Designing a nanobody against a bacterial DUF2750 domain-containing protein

The target, a DUF2750 domain-containing protein from bacteria: MTNRKKEINSILSLKIEEIYLLSIKRIAEYEEVWILDDDGILTYGDEEQIYFPIWPEKIFAELNAINEWEAAQPYSIPLEEFLLDFIPNLIENNYFLSVFPRENAENFIVHPKDFARDINEYIDEYFGESYELTYL

The starting nanobody, numbered sequentially along its chain: EVQLVESGGGLVKPGGSLRLSCAASGFAFRLYSMFWFRQAPGKEREFVSAINWRGNTDYADSVKGRFTISRDNAKNSLYLQMNSLRAEDTAVYYCVTKDSFLPSNDYYWGQGTLVTVSS

The predicted pose of the binder on its target:
């Protein structure tokens, strides 16, 4: 098993709160969010709640392109565009984020406003700046 | 409840231009692929143009070079600029979106707007 493969397996084994914190860190550092696309950005849920899945890195999105999502392709959204363009649209339409969904693990569900706040707080603390977000 | 409302149809002479609009609501427009379809009298519905969430476009061969699809994500609106119109472009034009929500995978259609190209 390669060092990269060991790292991936270690990350996939993290507890749900650790996965979220790692996701905040890597999304803020890489300045991008990964999604799955199959002629439209894939979402899931039921008639009560729609969940928008995101990942901090391409490989983790690719690992979820299975079963009903087998044909999906990973794409990245620049973090600024995600926060300024996508998040407001998700809020308006009552979507929740599903951060780093994994096979055989509980999903971390967070409101888009709370995710955006957590990202901005991380960026402010570690880089000394933040995005101006009108919806916070 | 997905709603797609087309406008901008009308009567135009051959060689003329029209711009169709579609106002979308009830879903997160930013995430969706959007389509124009049309149906001429006595014919099947046919694909006209598509635009995905990244802005990539596709066109039926019969309209390439004459029609331009675009979207305005801030206004949740889809457009079709139709130039060099011909009699065979006469049809009801439909705004369409594809649901990429699992477990559903349905298409949603607007009511349509009539375009008549006649001398």
């Amino acid at each position: 098993m390669t060092n990269r493969k060991k790292e991936i397996n270690s990350i996939l084994s993290l507890k749900i709160e650790e996965i979220y914190l790692l996701s905040i860190k890597r999304i803020a550092e890489y300045e991008e969010v990964w999604i799955l696309d199959d002629d439209g950005i894939l979402t899931y849920g039921d008639e009560e709640q729609i969940y928008f899945p995101i990942w901090p890195e391409k490989i983790f999105a690719e690992l979820n392109a299975i079963n009903e999502w087998e044909a999906a392709q990973p794409y990245s959204i620049p973090l600024e565009e995600f926060l300024l363009d996508f998040i407001p649209n998700l809020i308006e339409n009552n979507y929740f984020l599903s951060v780093f969904p994994r096979e055989n693990a509980e999903n971390f569900i967070v409101h888009p406003k709370d995710f955006a706040r957590d990202i901005n707080e991380y960026i402010d603390e570690y880089f000394g700046e933040s995005y101006e977000l009108t919806y916070l | 409840e997905v709603q797609l409302v087309e406008s901008g149809g009308g009567l135009v002479k051959p060689g003329g231009s029209l711009r169709l609009s579609c106002a979308a609501s009830g879903f997160a427009f930013r995430l969706y692929s959007m389509f124009w379809f049309r149906q001429a009298p006595g014919k099947e519905r046919e694909f006209v143009s598509a635009i995905n969430w990244r802005g990539n476009t596709d066109y039926a061969d019969s309209v390439k070079g004459r029609f331009t699809i675009s979207r305005d994500n801030a206004k949740n609106s889809l457009y079709l600029q139709m130039n060099s119109l011909r009699a065979e472009d006469t049809a009801v034009y439909y705004c369409v979106t594809k649901d990429s929500f699992l477990p559903s995978n349905d298409y949603y259609w607007g009511q349509g707007t009539l375009v008549t190209v006649s001398s």

All the structures and effects on binding described here come from a structure prediction model, and none from an experiment.

1. What does L31->W in the binder's CDR1 do? Prediction: it is computed to be very unfavorable. L31 rests among the target's I41, F52, F86, L90 and Y95 and shares a backbone hydrogen bond with I41. With tryptophan the model finds no reliable binding mode, suggesting that this hydrophobic pocket cannot hold so large a ring.

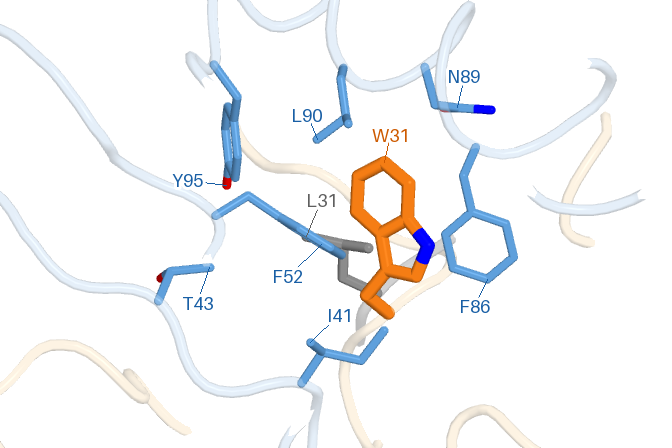
L31->W near target I41, F52, F86 and Y95, with the old side chain gray, the new one orange and target residues blue. Only one of the repeated predictions is pictured each time, with dashes for its possible hydrogen bonds; a bond that most other predictions lack is treated as absent in the text.

2. How does S33->A in CDR1 fare? Prediction: computed affinity is about the same, and the starting design remains the current lead. Alanine still touches target D39 but lacks serine's hydrogen bond to it, so that bond seems to contribute little.

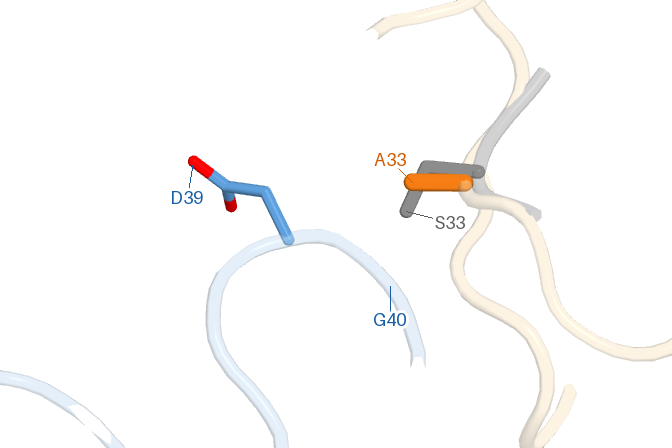
S33->A beside target D39 and G40.

3. What if CDR1 takes both G26->T and S33->L? Prediction: the design is predicted to bind far more weakly. In the current lead, G26 grazes target N93 and S33 hydrogen-bonds to target D39; the double mutant cannot be placed with confidence. Leucine may be a poor neighbor for a carboxylate, or the loop may need glycine's flexibility.

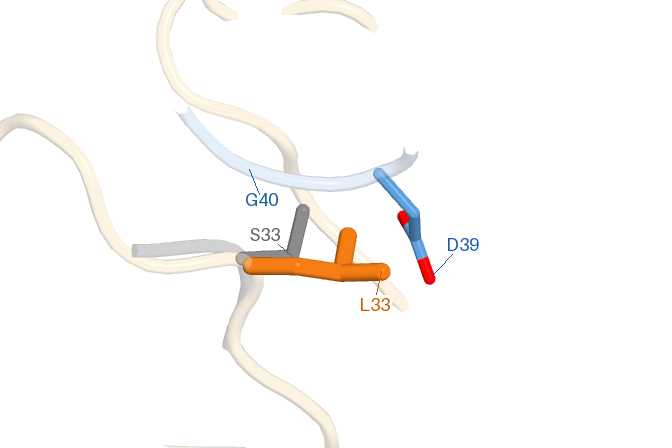
S33->L, overlaid on the earlier design's pose, with target D39 and G40.

4. Does L102->I in CDR3 make a difference? Prediction: the two designs are about level by the score, so leucine stays. Both residues lie against target E68 and W69 and form a backbone hydrogen bond with target T43. The site appears indifferent to where the side chain branches.

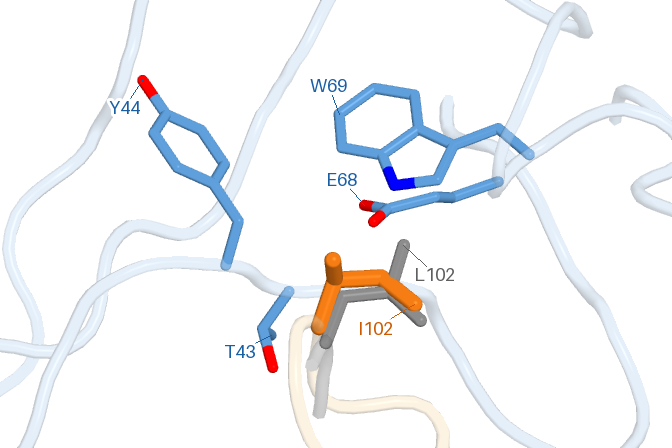
L102->I with target T43, E68 and W69.

5. What follows from W53->R in CDR2? Prediction: the calculation strongly disfavors it. W53 contacts the target's I35, G40, I41, Y75, I77 and F86 and hydrogen-bonds to its D37, whereas the mutant's placement is uncertain. A flexible, charged chain probably cannot replace a broad ring on this largely nonpolar surface.

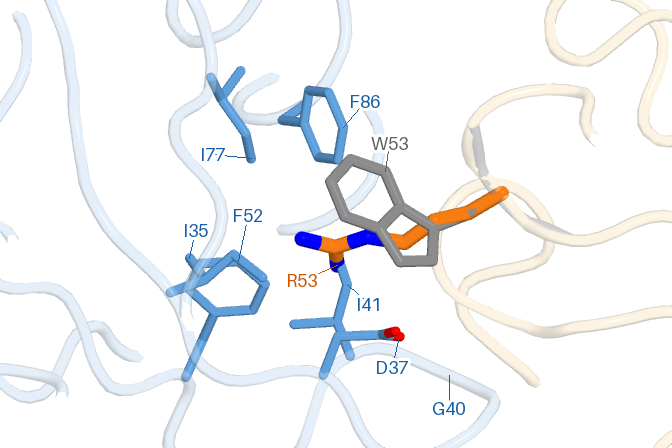
W53->R, overlaid on the earlier design's pose, among target I35, D37, I41, I77 and F86.

6. How does the binder respond to R30->Y in CDR1? Prediction: predicted affinity decreases. R30 forms salt bridges with target E81 and D85 and leans on target F86 and N89. The tyrosine design yields no dependable complex, plausibly because a neutral ring cannot pair with those acidic helix residues.

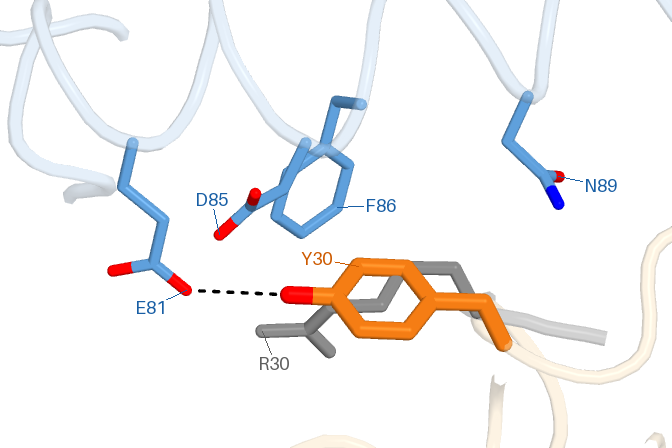
R30->Y with target E81, D85, F86 and N89.

7. What about A28->R in CDR1? Prediction: it is inferior by the score. A28 sits against target N93 and Y95, and with arginine the model no longer settles on a pose. There may be too little room for a long side chain.

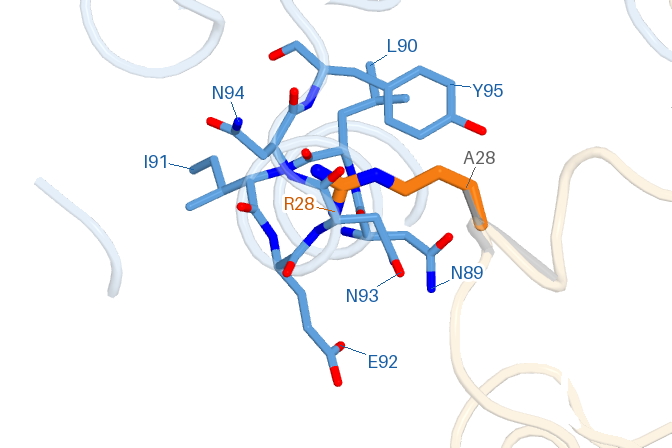
A28->R, overlaid on the earlier design's pose, near target N89, N93 and Y95.

8. What does F101->K in CDR3 do? Prediction: predicted affinity increases greatly, and this design becomes the current lead. F101 contacts target T43 through D46 and I50; lysine keeps only Y44 and I50. Elsewhere, the binder's A28, R30 and S100 gain backbone hydrogen bonds to target Y95, N89 and T43, respectively, while A28 loses touch with target N93 and R30 loses its salt bridge to target D85. A positive charge may suit the nearby target D46 and E47, but lysine forms no salt bridge, so its own contacts do not explain the gain.

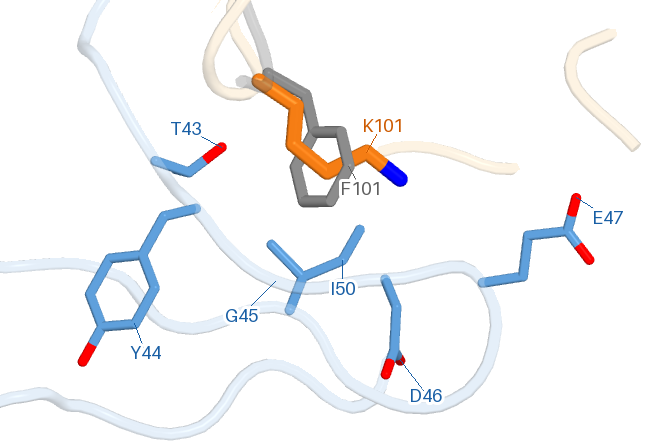
F101->K with target Y44, D46, E47 and I50.

9. How does S33->K in CDR1 fare? Prediction: the design is predicted to bind more tightly and takes over as the current lead. At this stage serine merely touches target D39. Lysine keeps that contact and adds a salt bridge, the likely source of the improvement.

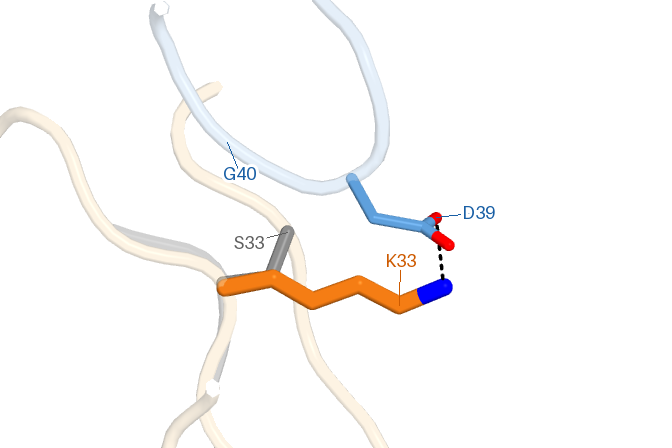
S33->K beside target D39 and G40.

10. What happens with K33->A? Prediction: predicted affinity decreases sharply. The salt bridge to target D39 disappears, and alanine only brushes D39 and its neighbor G40. Alanine was an even trade for serine in design 2, but here it replaces a charge pair that appears to matter.

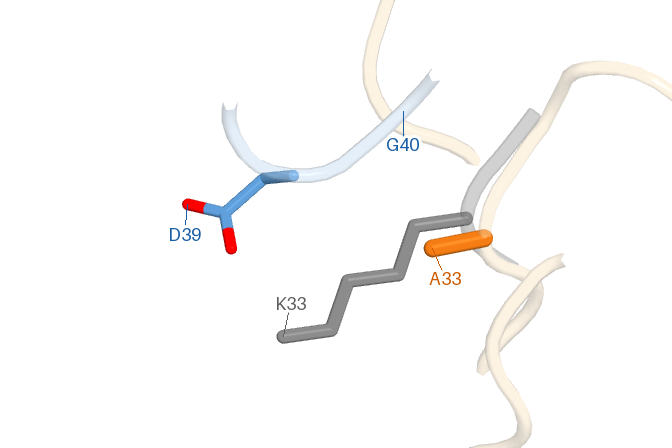
K33->A beside target D39 and G40.

11. What if K33->A comes with K101->R in CDR3? Prediction: the pair is far inferior by the score. A33 again has no salt bridge to target D39, while arginine meets target Y44 and I50 just as lysine does. K33->A alone already causes a large drop, so arginine's own effect remains unclear.

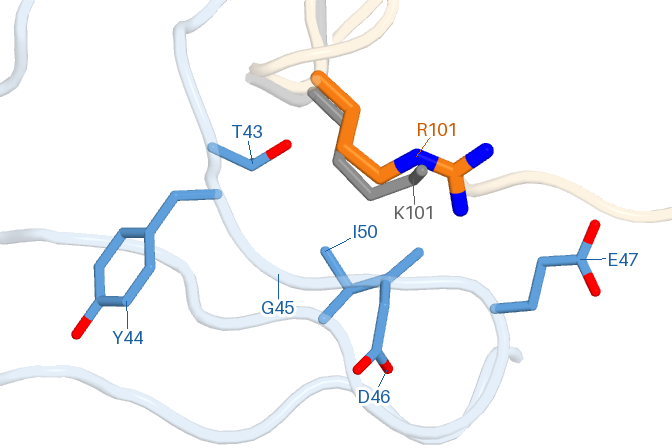
K101->R with target Y44, D46, E47 and I50.

12. What do F29->R and L31->Q do together in CDR1? Prediction: they are strongly disfavored by the calculation. In the current lead, F29's backbone hydrogen-bonds to target N89 and L31 fills the hydrophobic pocket; the mutant has no trustworthy pose. Burying polar glutamine is a plausible cause, though neither mutation is tested alone.

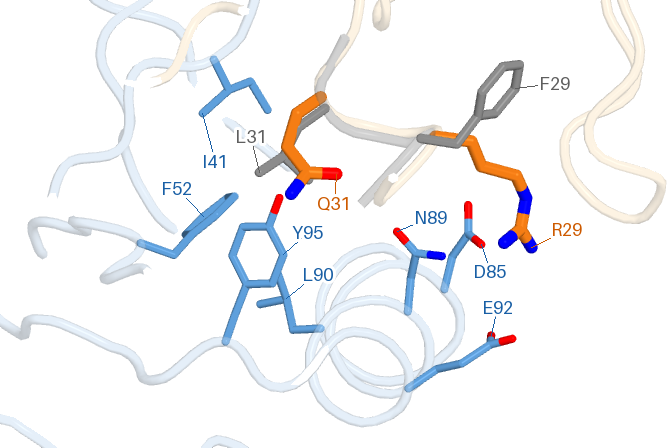
L31->Q and F29->R with target I41, F52, N89, L90 and Y95.

13. How does the binder respond to A28->Q? Prediction: it is predicted to bind much more weakly. A28 touches target Y95 and bonds to it through the backbone. Glutamine instead hydrogen-bonds to the backbone of target N89 and contacts target N89, N93 and Y95, while the binder's F29 and R30 lose their hold on N89. The larger residue seems to gain contacts at its neighbors' expense.

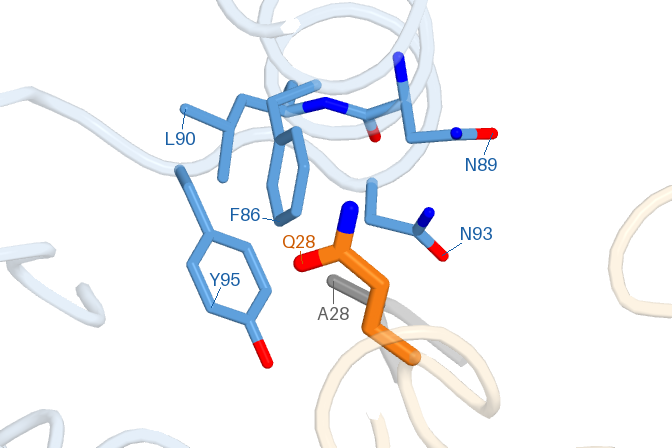
A28->Q with target N89, N93 and Y95.

14. What about A28->P? Prediction: it is computed to be unfavorable. Proline contacts target N89, N93 and Y95 but loses the backbone hydrogen bond to Y95. Binder Y32 gains a hydrogen bond to that tyrosine, yet binder R30 and S100 lose backbone bonds to target N89 and T43. The rigid ring may shift how the loops sit.

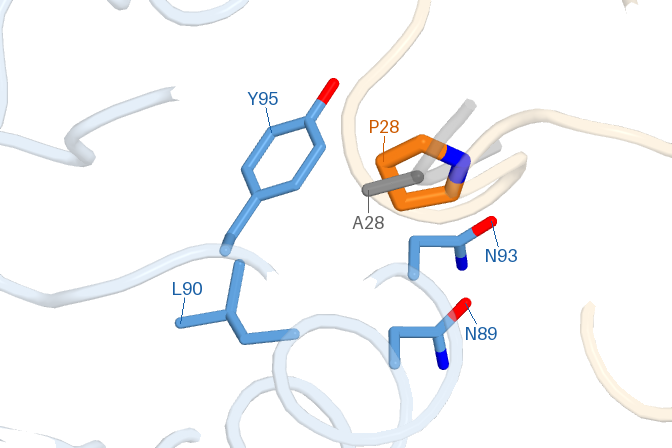
A28->P with target N89, N93 and Y95.

15. What follows from R30->N? Prediction: predicted affinity decreases. Asparagine stays against target F86 and N89 and hydrogen-bonds to the backbone of target D85, but the salt bridge to target E81 and the backbone bond to N89 are gone. As with tyrosine, losing the positive charge is the likely cost.

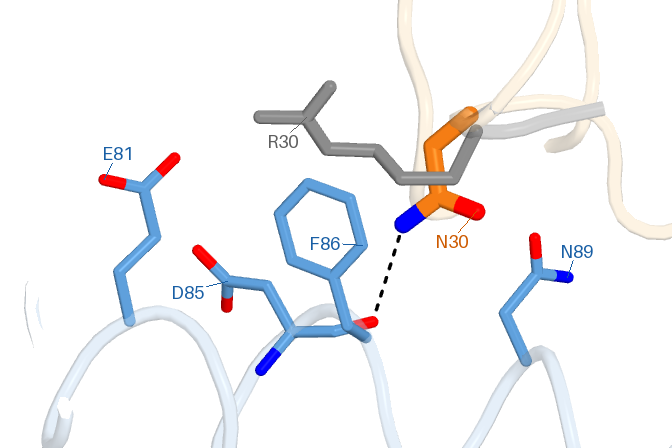
R30->N with target E81, D85, F86 and N89.

16. What do F29->L in CDR1 and R54->K in CDR2 do together? Prediction: the calculation favors them, and both pass into the current lead. K54 still lies against target Y75 but trades a hydrogen bond with it for a salt bridge to target D37. L29 makes no lasting target contact. Binder positions 29 and 30 lose their backbone bonds to target N89, while framework N73 gains one. Binder A28 and W53 gain contact with target N93 and D37, and binder S100 leaves target L42. The salt bridge may explain the gain, but the two mutations' effects cannot be separated.

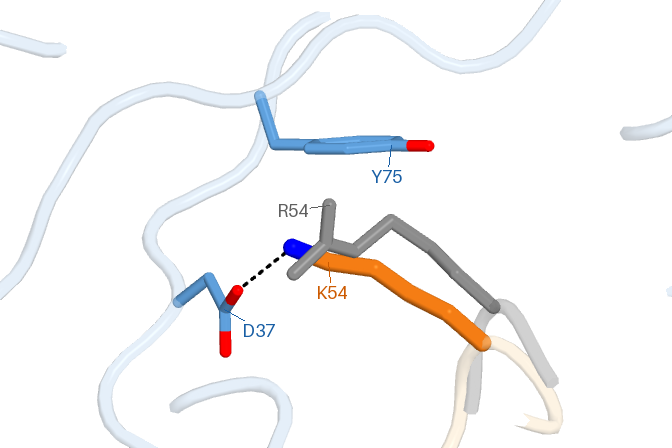
R54->K with target D37 and Y75.

17. How does L31->V fare? Prediction: it is inferior by the score. Valine keeps the backbone bond to target I41 and contact with I41 and F52, but no longer reaches target F86 or Y95. Binder K101 gains a hydrogen bond to the backbone of target D46, which apparently cannot offset an underfilled pocket.

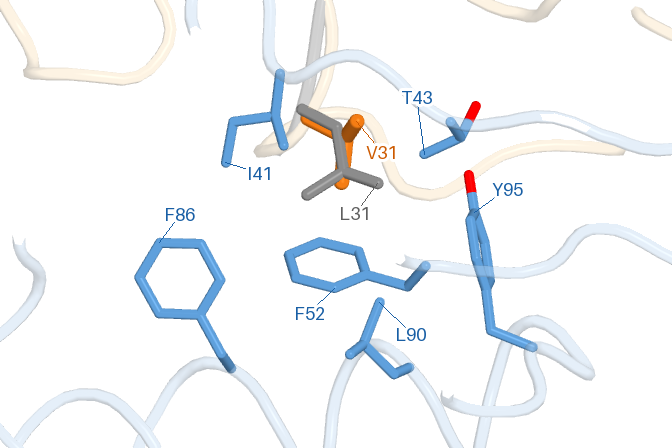
L31->V among target I41, F52, F86 and Y95.

18. What happens with K54->W? Prediction: it is computed to be highly unfavorable. Tryptophan still touches target Y75 but cannot form the salt bridge to target D37. Binder W53 also loses its packing against D37, although binder R30 gains contact with target D85. This site appears to prefer a positive charge to a bulky ring.

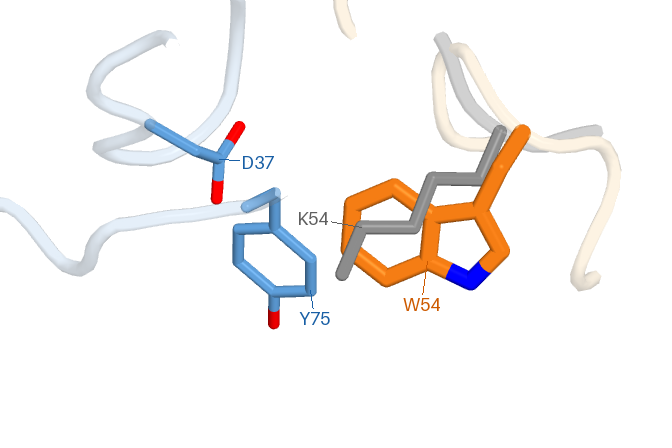
K54->W with target D37 and Y75.

The best overall is design 16, which carries F29->L, S33->K, R54->K and F101->K. It is predicted to bind far more tightly than the starting nanobody, with a confidently modelled interface.

Its sequence: EVQLVESGGGLVKPGGSLRLSCAASGFALRLYKMFWFRQAPGKEREFVSAINWKGNTDYADSVKGRFTISRDNAKNSLYLQMNSLRAEDTAVYYCVTKDSKLPSNDYYWGQGTLVTVSS

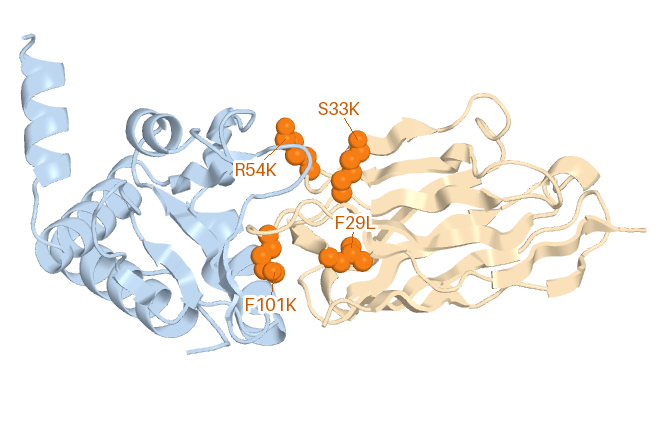
The whole final complex, with the target pale blue, the binder pale orange and the side chains that differ from the start as orange spheres.

Against this target, the predictions favor a hydrophobic center with positive charges around it. Binder L31 and W53 form the center. Leucine suits the pocket lined by target I41, F52, F86 and Y95 better than smaller valine or larger tryptophan, and W53 covers the adjoining nonpolar surface.

Around them, the predictions favor binder R30 facing target E81 and D85, K33 facing target D39, and lysine over phenylalanine at 101, near target D46 and E47. Binder K54 pairs with target D37, though its advantage over arginine is seen only together with F29->L. Position 28 does best as a small alanine, and 102 accepts leucine or isoleucine. Backbone hydrogen bonds from binder 31, 100 and 102 to target I41, T43 and G45 help complete the modelled interface.

The predictions argue against enlarging position 28, resizing 31, putting arginine at 53, or removing the positive charge at 30, 33 or 54.